# Mutating a nanobody against a Tistrella acyl carrier protein

Target, an acyl carrier protein from Tistrella: MTTTETWQRAISDWIVENYRRRHGGDPGPVDLDTDIIESRILDSLSIMNFVAFLEELVEREIDIAKIDIENMRTIRRIRDGVLGEVA

Starting nanobody: QVQLQESGGGLVQAGGSLRLSCAASGTIPSDSFTGWYRQAPGKEREFVAAIYSDGTTDYADSVKGRFTISRDNAKNTVYLQMNSLKPEDTAVYYCAVVHLDYGVMELNSYWGQGTQVTVSS

Predicted structure:
């Protein structure tokens, strides 16, 4: 499994577990193109915890003031935009 | 618009305590969190602690057990109680409010000017 595929799985697992903690049930299938922001699967109260998780995953700091939420709407966008800058 | 003012920083000996305050003016969005970040010279800004609108708190591993975040809704103020301070806690501490505006799909962050904390050995 490539580093990118490992990150995709870790991101998906985190999102589902966070949803369970916040809302008490499953969000349903979260695929690569599910809009996790507009659907409220990843809500505004969880955004900073998610950014902290991403920082740990890629082992670098992510500047919250420079985040463009459009790059966080789907796992595909996160993979290619936010995390792609690491490689 | 939210305006933030930090206070309570200063010089303290290692093992000492400080209490930082973050007073907010204006309306804080209901789906926001308020947090503390810090930046030491030559380092990037790092997360310290957050308190969410539902009262949930979170802490960086490096400060767990030593720092406590709290909120006084009547004063529109968030506090960071810092105990057992170490020289590595030396930094400028920033208060921030973060809110996802679903109307325009923008992540908004509002930052104070920072307050210096210096911990001498």
């Amino acid at each position: 499994m490539t580093t990118t595929e490992t990150w995709q799985r870790a991101i998906s697992d985190w999102i589902v577990e966070n949803y369970r903690r916040r809302h008490g049930g499953d969000p349903g299938p979260v695929d690569l193109d599910t809009d996790i922001i507009e659907s409220r699967i990843l809500d505004s109260l969880s955004i900073m915890n998610f950014v902290a998780f991403l920082e740990e995953l890629v082992e670098r700091e992510i500047d919250i003031a420079k985040i463009d939420i459009e790059n966080m709407r789907t796992i595909r966008r996160i993979r290619d935009g936010v995390l792609g800058e690491v490689a | 618009q939210v305006q933030l003012q930090e206070s309570g920083g200063g010089l303290v000996q290692a093992g000492g305590s400080l209490r930082l305050s973050c007073a907010a003016s204006g309306t804080i969005p209901s789906d926001s969190f308020t947090g503390w970040y810090r930046q030491a010279p030559g380092k990037e800004r790092e997360f310290v602690a957050a308190i969410y609108s539902d009262g949930t708190t979170d802490y960086a591993d490096s400060v767990k057990g030593r720092f406590t975040i709290s909120r006084d809704n009547a004063k529109n103020t968030v506090y960071l109680q810092m105990n057992s301070l170490k020289p590595e806690d030396t930094a400028v501490y920033y208060c921030a409010v973060v809110h996802l505006d679903y109307g325009v799909m923008e992540l908004n962050s509002y930052w104070g000017q920072g307050t210096q904390v210096t911990v001498s050995s």

The site is mostly helical. The target offers a hydrophobic patch (Ile37, Leu45, Ile47, Met48, Ile64, Ile69) around Ser44, with Arg22, Arg40 and Asp43 nearby. All structures and binding effects here are model predictions, and experiments might disagree. Numbering is sequential along each chain, not Kabat or IMGT, and every mutation is in the binder.

## 1. Asp31→Thr/Tyr52→Arg/Leu100→Phe/Ser109→Asn

Asp31 makes a backbone hydrogen bond with the target's Ser44, Tyr52 contacts its Leu45 and Asn49, Leu100 meets its Ile37, Ser44 and Ile69, and Ser109 grazes its Ala65. In this mutant, predicted recognition of the target is poorer. No reliable complex emerges, and no single mutation can be blamed.

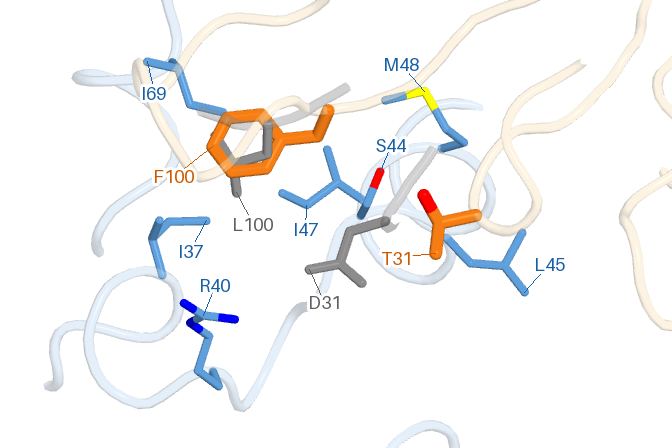
Leu100→Phe and Asp31→Thr near the target's Ile37, Ser44 and Ile69, with old side chains gray, new ones orange and target residues blue. These views use one predicted model apiece and draw its polar contacts as dashes; only those that persist from model to model count as bonds in the text.

## 2. Leu100→Asp

Leu100, in CDR3, rests against the target's Ile37, Ser44 and Ile69. With aspartate, the binder likely ranks below the best design so far. Its placement becomes uncertain, plausibly because a charge is costly between isoleucines.

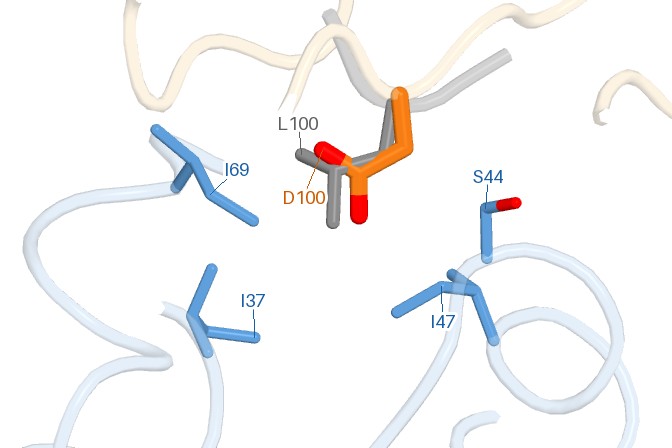
Leu100→Asp beside the target's Ile37, Ser44 and Ile69.

## 3. Tyr52→Phe

Tyr52, in CDR2, lies against the target's Leu45 and hydrogen-bonds to its Asn49. Here, predicted binding stays about where it was. Phenylalanine keeps the Leu45 contact and loses the hydrogen bond, suggesting the hydroxyl adds little. Tyrosine stays for now.

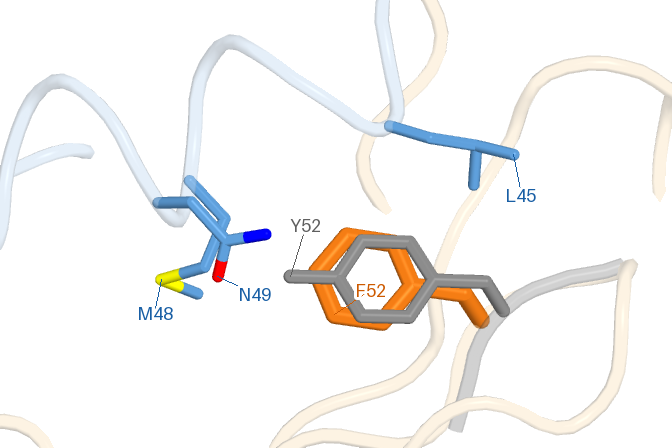
Tyr52→Phe with the target's Leu45, Met48 and Asn49.

## 4. Tyr102→Pro

Tyr102, in CDR3, leans on the target's Ile37 and Arg40. The proline mutant shows reduced predicted binding and cannot be placed reliably. Proline lacks tyrosine's reach and may also distort the loop.

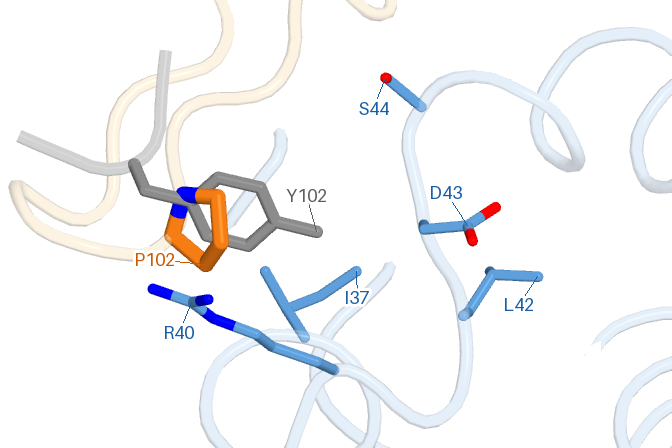
Tyr102→Pro near the target's Ile37, Arg40 and Asp43.

## 5. Tyr102→Leu

This replaces the same ring against the target's Ile37 and Arg40. Predicted recognition is poorer, again without a dependable complex. A shorter, purely hydrophobic side chain apparently does not suffice at this partly polar edge.

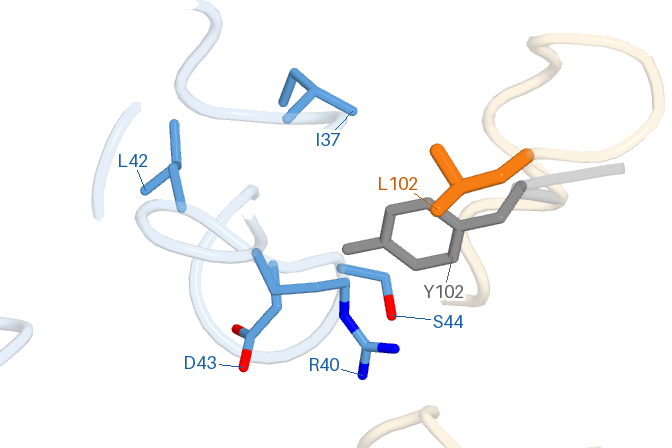
Tyr102→Leu near the target's Ile37, Arg40 and Asp43.

## 6. Leu100→Lys

Lysine replaces the leucine touching the target's Ile37, Ser44 and Ile69. The binder likely ranks below the best design so far, and its position is unresolved. Both charges have now cost something here, which points to a nonpolar preference.

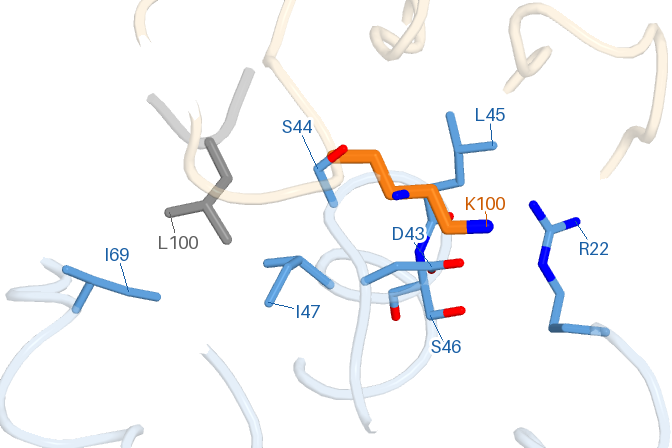
Leu100→Lys, overlaid on the parent complex, near the target's Ser44, Ile47 and Ile69.

## 7. Glu106→Lys

Glu106, in CDR3, only brushes the target's Ile69. With the charge reversed, predicted binding stays roughly level. Lysine makes equally little contact, so this side chain probably faces solvent. The mutation is not kept.

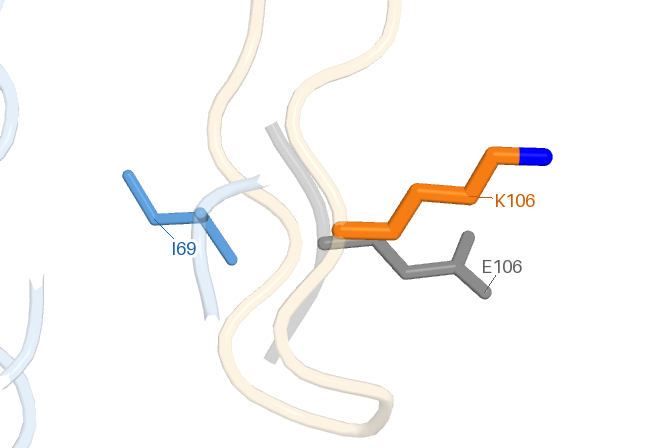
Glu106→Lys beside the target's Ile69.

## 8. Phe33→Leu/Val98→Trp/Tyr102→Glu/Met105→Gln

Phe33 and Val98 touch the target's Met48, Tyr102 its Ile37 and Arg40, and Met105 its Ile37, Glu38 and Arg73. This mutant shows reduced predicted binding, with no trustworthy complex. Disturbed hydrophobic packing is a plausible cause, though the effects cannot be separated.

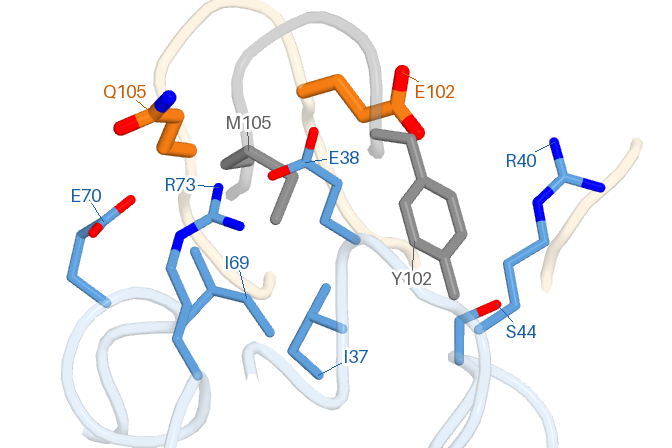
Met105→Gln and Tyr102→Glu near the target's Ile37, Glu38, Arg40 and Arg73.

## 9. Ser32→Arg/Asp54→Gly/Val98→Ala/Glu106→Asn

Asp54 forms a salt bridge with the target's Arg22 and Val98 touches its Met48, while Ser32 and Glu106 skim its Leu45 and Ile69, respectively. Predicted recognition is poorer, and the binding geometry is uncertain. Losing the salt bridge and trimming valine could both contribute.

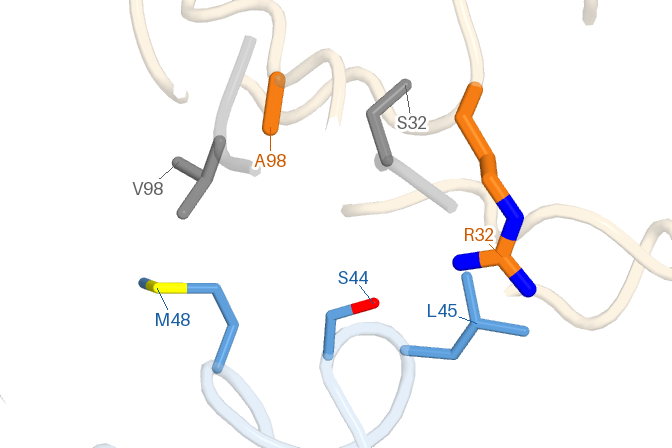
Ser32→Arg and Val98→Ala, overlaid on the parent complex, with the target's Ser44, Leu45 and Met48.

## 10. Phe33→Asp

Phe33, in CDR1, sits against the target's Met48. With aspartate, the binder likely ranks far above the best design so far, and this mutation is carried forward.

The nanobody shifts. Asp33 hydrogen-bonds to the target's Ser44 and Leu45 backbone, while the binder's Tyr37 gains a hydrogen bond to the target's Asn49. Ser44 and Leu45 begin a helix, where exposed backbone NH groups welcome a carboxylate. That probably outweighs repulsion from the target's nearby Asp43.

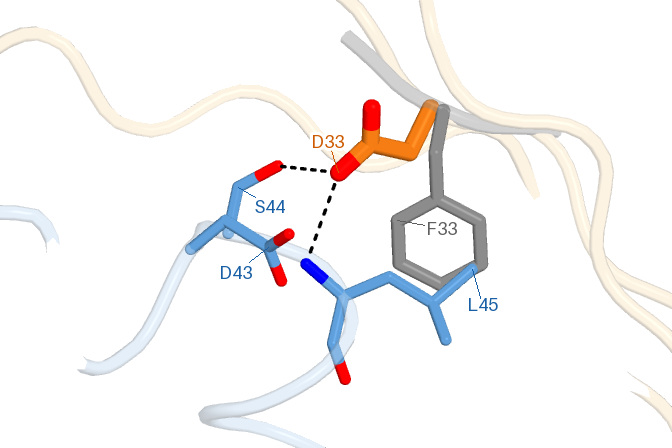
Phe33→Asp, with the parent overlaid on the mutant complex, beside the target's Asp43, Ser44 and Leu45.

## 11. Tyr102→Arg

In the Asp33 design, Tyr102 still contacts the target's Ile37 and Arg40. With arginine, predicted binding gets better, making this the best design so far. Arg102 hydrogen-bonds to the target's Ile37 backbone and forms a salt bridge with its Asp43, despite lying against its like-charged Arg40. A long hydrogen-bond donor seems to suit this edge, offering what proline and leucine cannot.

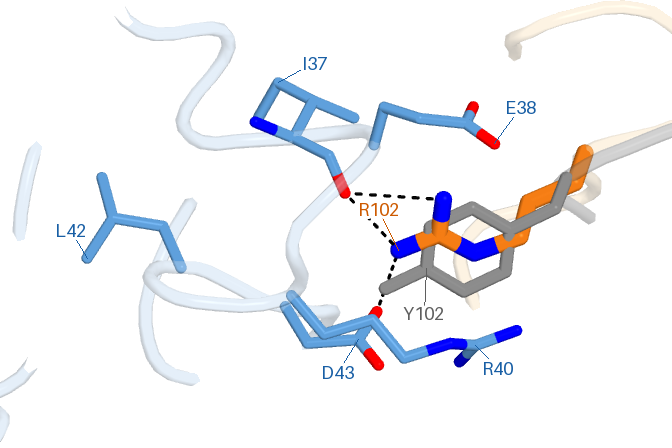
Tyr102→Arg among the target's Ile37, Arg40, Leu42 and Asp43.

## 12. Tyr52→Asn/Leu100→Ala/Arg102→Asn/Ser109→Arg

Tyr52 now touches the target's Arg22 and Leu45, Leu100 its Ser44 and Ile69, and Ser109 just reaches its Met48. Arg102 bonds to the target's Ile37 and Asp43. The mutant shows greatly reduced predicted binding and no settled position. Shortening several interface side chains together probably removes too much contact.

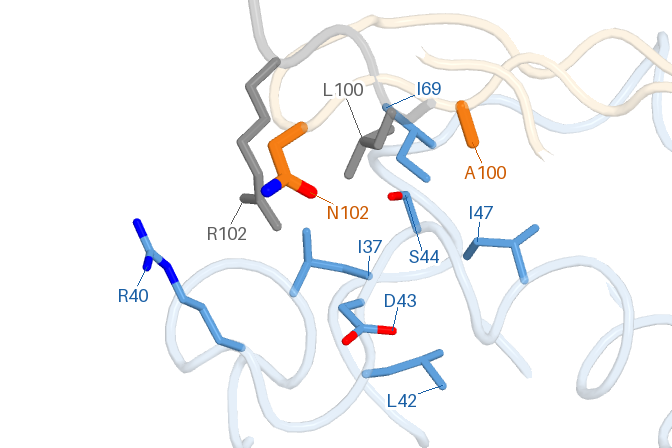
Arg102→Asn and Leu100→Ala near the target's Ile37, Asp43, Ser44 and Ile69.

## 13. Ala50→Gly/Tyr52→Phe/Val98→Phe/Leu107→Tyr

Ala50 touches the target's Leu45, Tyr52 its Arg22 and Leu45, Val98 its Ser44, Leu45 and Met48, and Leu107 its Ser44, Ile47, Met48 and Ile64. Predicted recognition is better, and the whole set is kept.

Phe98 covers the same residues as valine and adds a backbone hydrogen bond with the target's Ser44. Tyr107 hydrogen-bonds to the target's backbone at Ser44 and Met48 and reaches its Ile69. Phe52 adds contact with the target's Asp43, Gly50 makes little contact, and the binder's Arg102 loses its salt bridge. Larger rings may fill the patch better, but no mutation earns the credit alone.

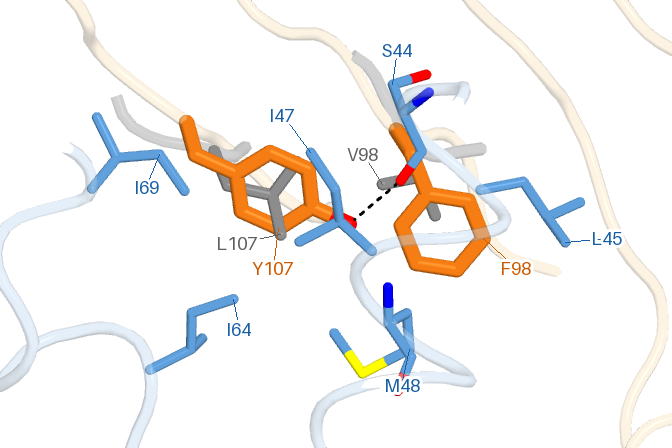
Leu107→Tyr and Val98→Phe against the target's Ser44, Leu45, Ile47, Met48 and Ile64.

## 14. Asp33→Asn/Phe52→Thr/Phe98→Ile/Arg102→Tyr

Asp33 bonds to the target's Ser44 and Leu45, Phe52 and Phe98 flank that Leu45, and Arg102 bonds to the target's Ile37 and Leu42 backbone. This binder likely ranks far below the best design so far.

The nanobody shifts. Asn33 keeps the bonds to the target's Ser44 but loses the one to Leu45, Thr52 touches only Leu45, Ile98 only Met48, and Tyr102 makes no hydrogen bonds. These losses probably add up.

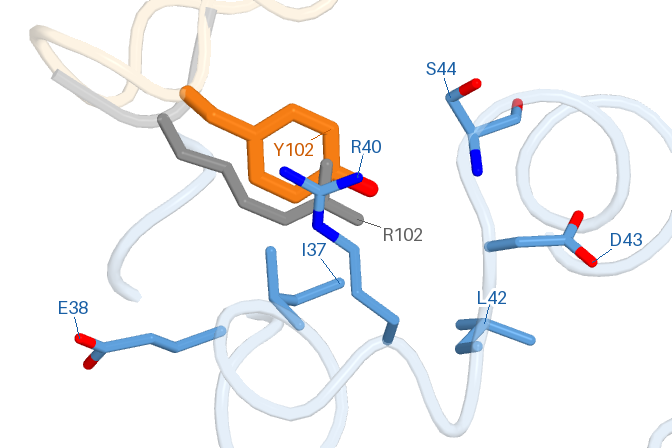
Arg102→Tyr near the target's Ile37, Arg40, Leu42 and Asp43.

## 15. Phe52→Trp/Asp54→Trp/Phe98→Met/Tyr107→Val

Phe52 contacts the target's Arg22, Asp43 and Leu45, and Asp54 now only grazes that Arg22. Phe98 and Tyr107 cover the patch around the target's Ser44. Here, predicted binding gets much worse.

Trp52 and Trp54 add hydrogen bonds to the target's Asp43 and Arg22 backbone, respectively, and Met98 keeps phenylalanine's partners. Val107, however, touches only the target's Ile47. Losing tyrosine is the obvious suspect, though it is not tested alone.

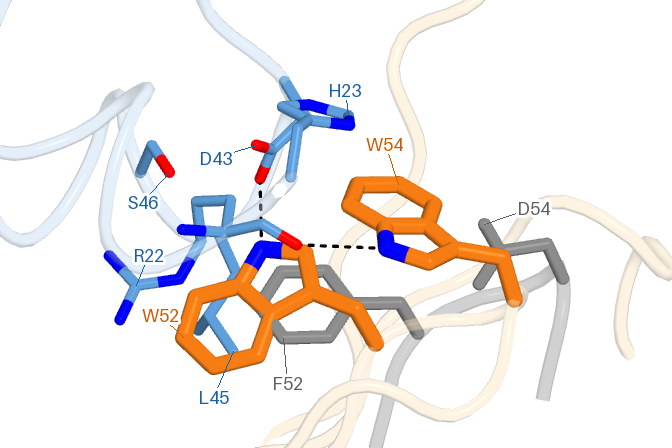
Phe52→Trp and Asp54→Trp near the target's Arg22, His23, Asp43 and Leu45.

## 16. Asp33→Tyr/Thr34→Trp/Phe98→Leu/Met105→Arg

Asp33 and Phe98 engage the target's Ser44 and Leu45, Thr34 skims that Leu45, and Met105 meets the target's Ile37, Ile69, Glu70 and Arg73. The mutant shows sharply reduced predicted binding, without a credible complex. Bulky rings may crowd the helix end that aspartate fitted, though the other mutations could matter too.

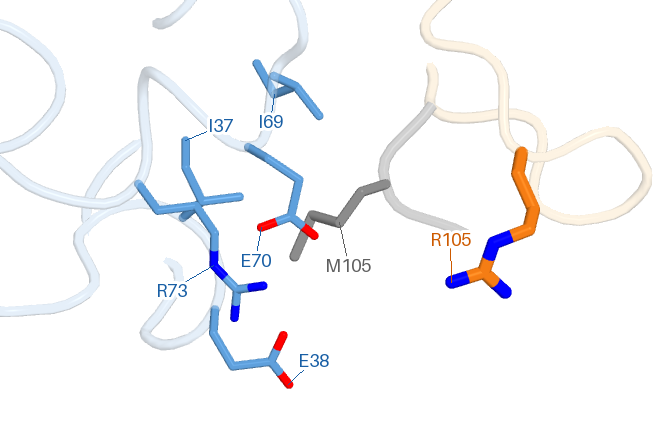
Met105→Arg, overlaid on the parent complex, near the target's Ile37, Ile69, Glu70 and Arg73.

## 17. Gly50→Pro/Thr56→Leu/Tyr59→Asn/Tyr107→Arg

Gly50 lies near the target's Leu45, Thr56 hydrogen-bonds to its Arg22, Tyr59 makes a backbone hydrogen bond with its Arg21, and Tyr107 sits among its isoleucines. Predicted recognition is far poorer, and the binder cannot be positioned with confidence. A charge in the hydrophobic patch or proline in a strand could each be responsible.

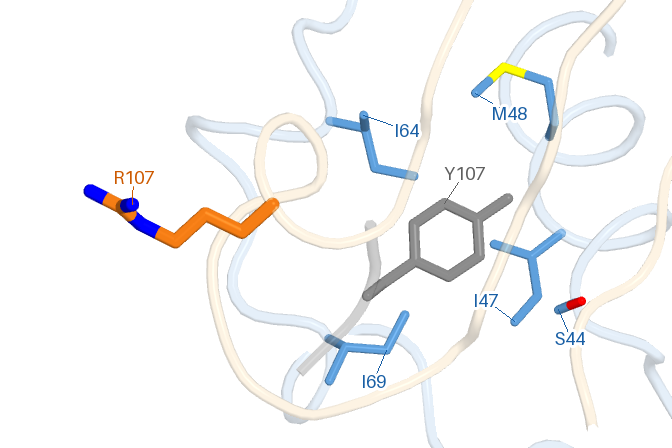
Tyr107→Arg, overlaid on the parent complex, near the target's Ile47, Met48, Ile64 and Ile69.

## What the target wants

The best design overall is mutant 13, carrying Phe33→Asp/Ala50→Gly/Tyr52→Phe/Val98→Phe/Tyr102→Arg/Leu107→Tyr. It is predicted to bind far better than the start, with a confidently modelled interface.

Final sequence: QVQLQESGGGLVQAGGSLRLSCAASGTIPSDSDTGWYRQAPGKEREFVAGIFSDGTTDYADSVKGRFTISRDNAKNTVYLQMNSLKPEDTAVYYCAVFHLDRGVMEYNSYWGQGTQVTVSS

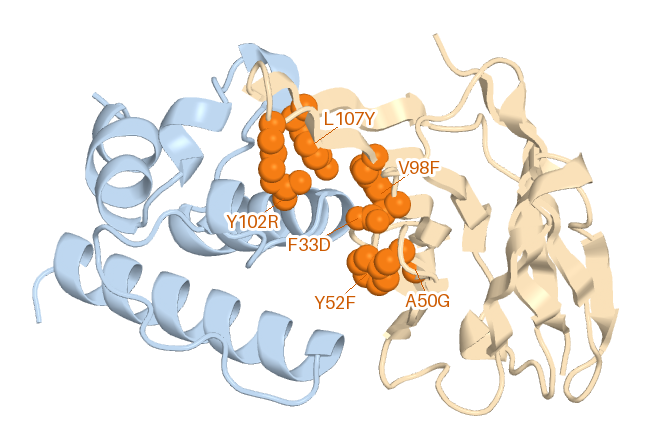
The final complex, with the target pale blue, the binder pale orange and side chains that differ from the start as orange spheres.

The predictions most clearly favor aspartate at binder position 33, against the helix starting at the target's Ser44, and arginine at 102, donating hydrogen bonds to the target's Ile37 and Leu42 backbone. Each is supported by a single mutation, despite a like-charged neighbor.

Over the hydrophobic patch, they favor the binder's Phe52, Phe98 and Tyr107, although the evidence covers only the set, together with Gly50. The binder's Tyr37, Phe47, Leu100, Met105 and Trp111 complete the packing. At the rim, its Asp58 and Asp61 pair with the target's Arg21, and its Thr56 bonds to the target's Arg22.

The predictions disfavor either charge at binder position 100, proline or leucine at 102 and, less certainly, combinations that shrink the central aromatic residues or put bulk at 33. Extra contacts at the rim do not appear to make up for a weakened center.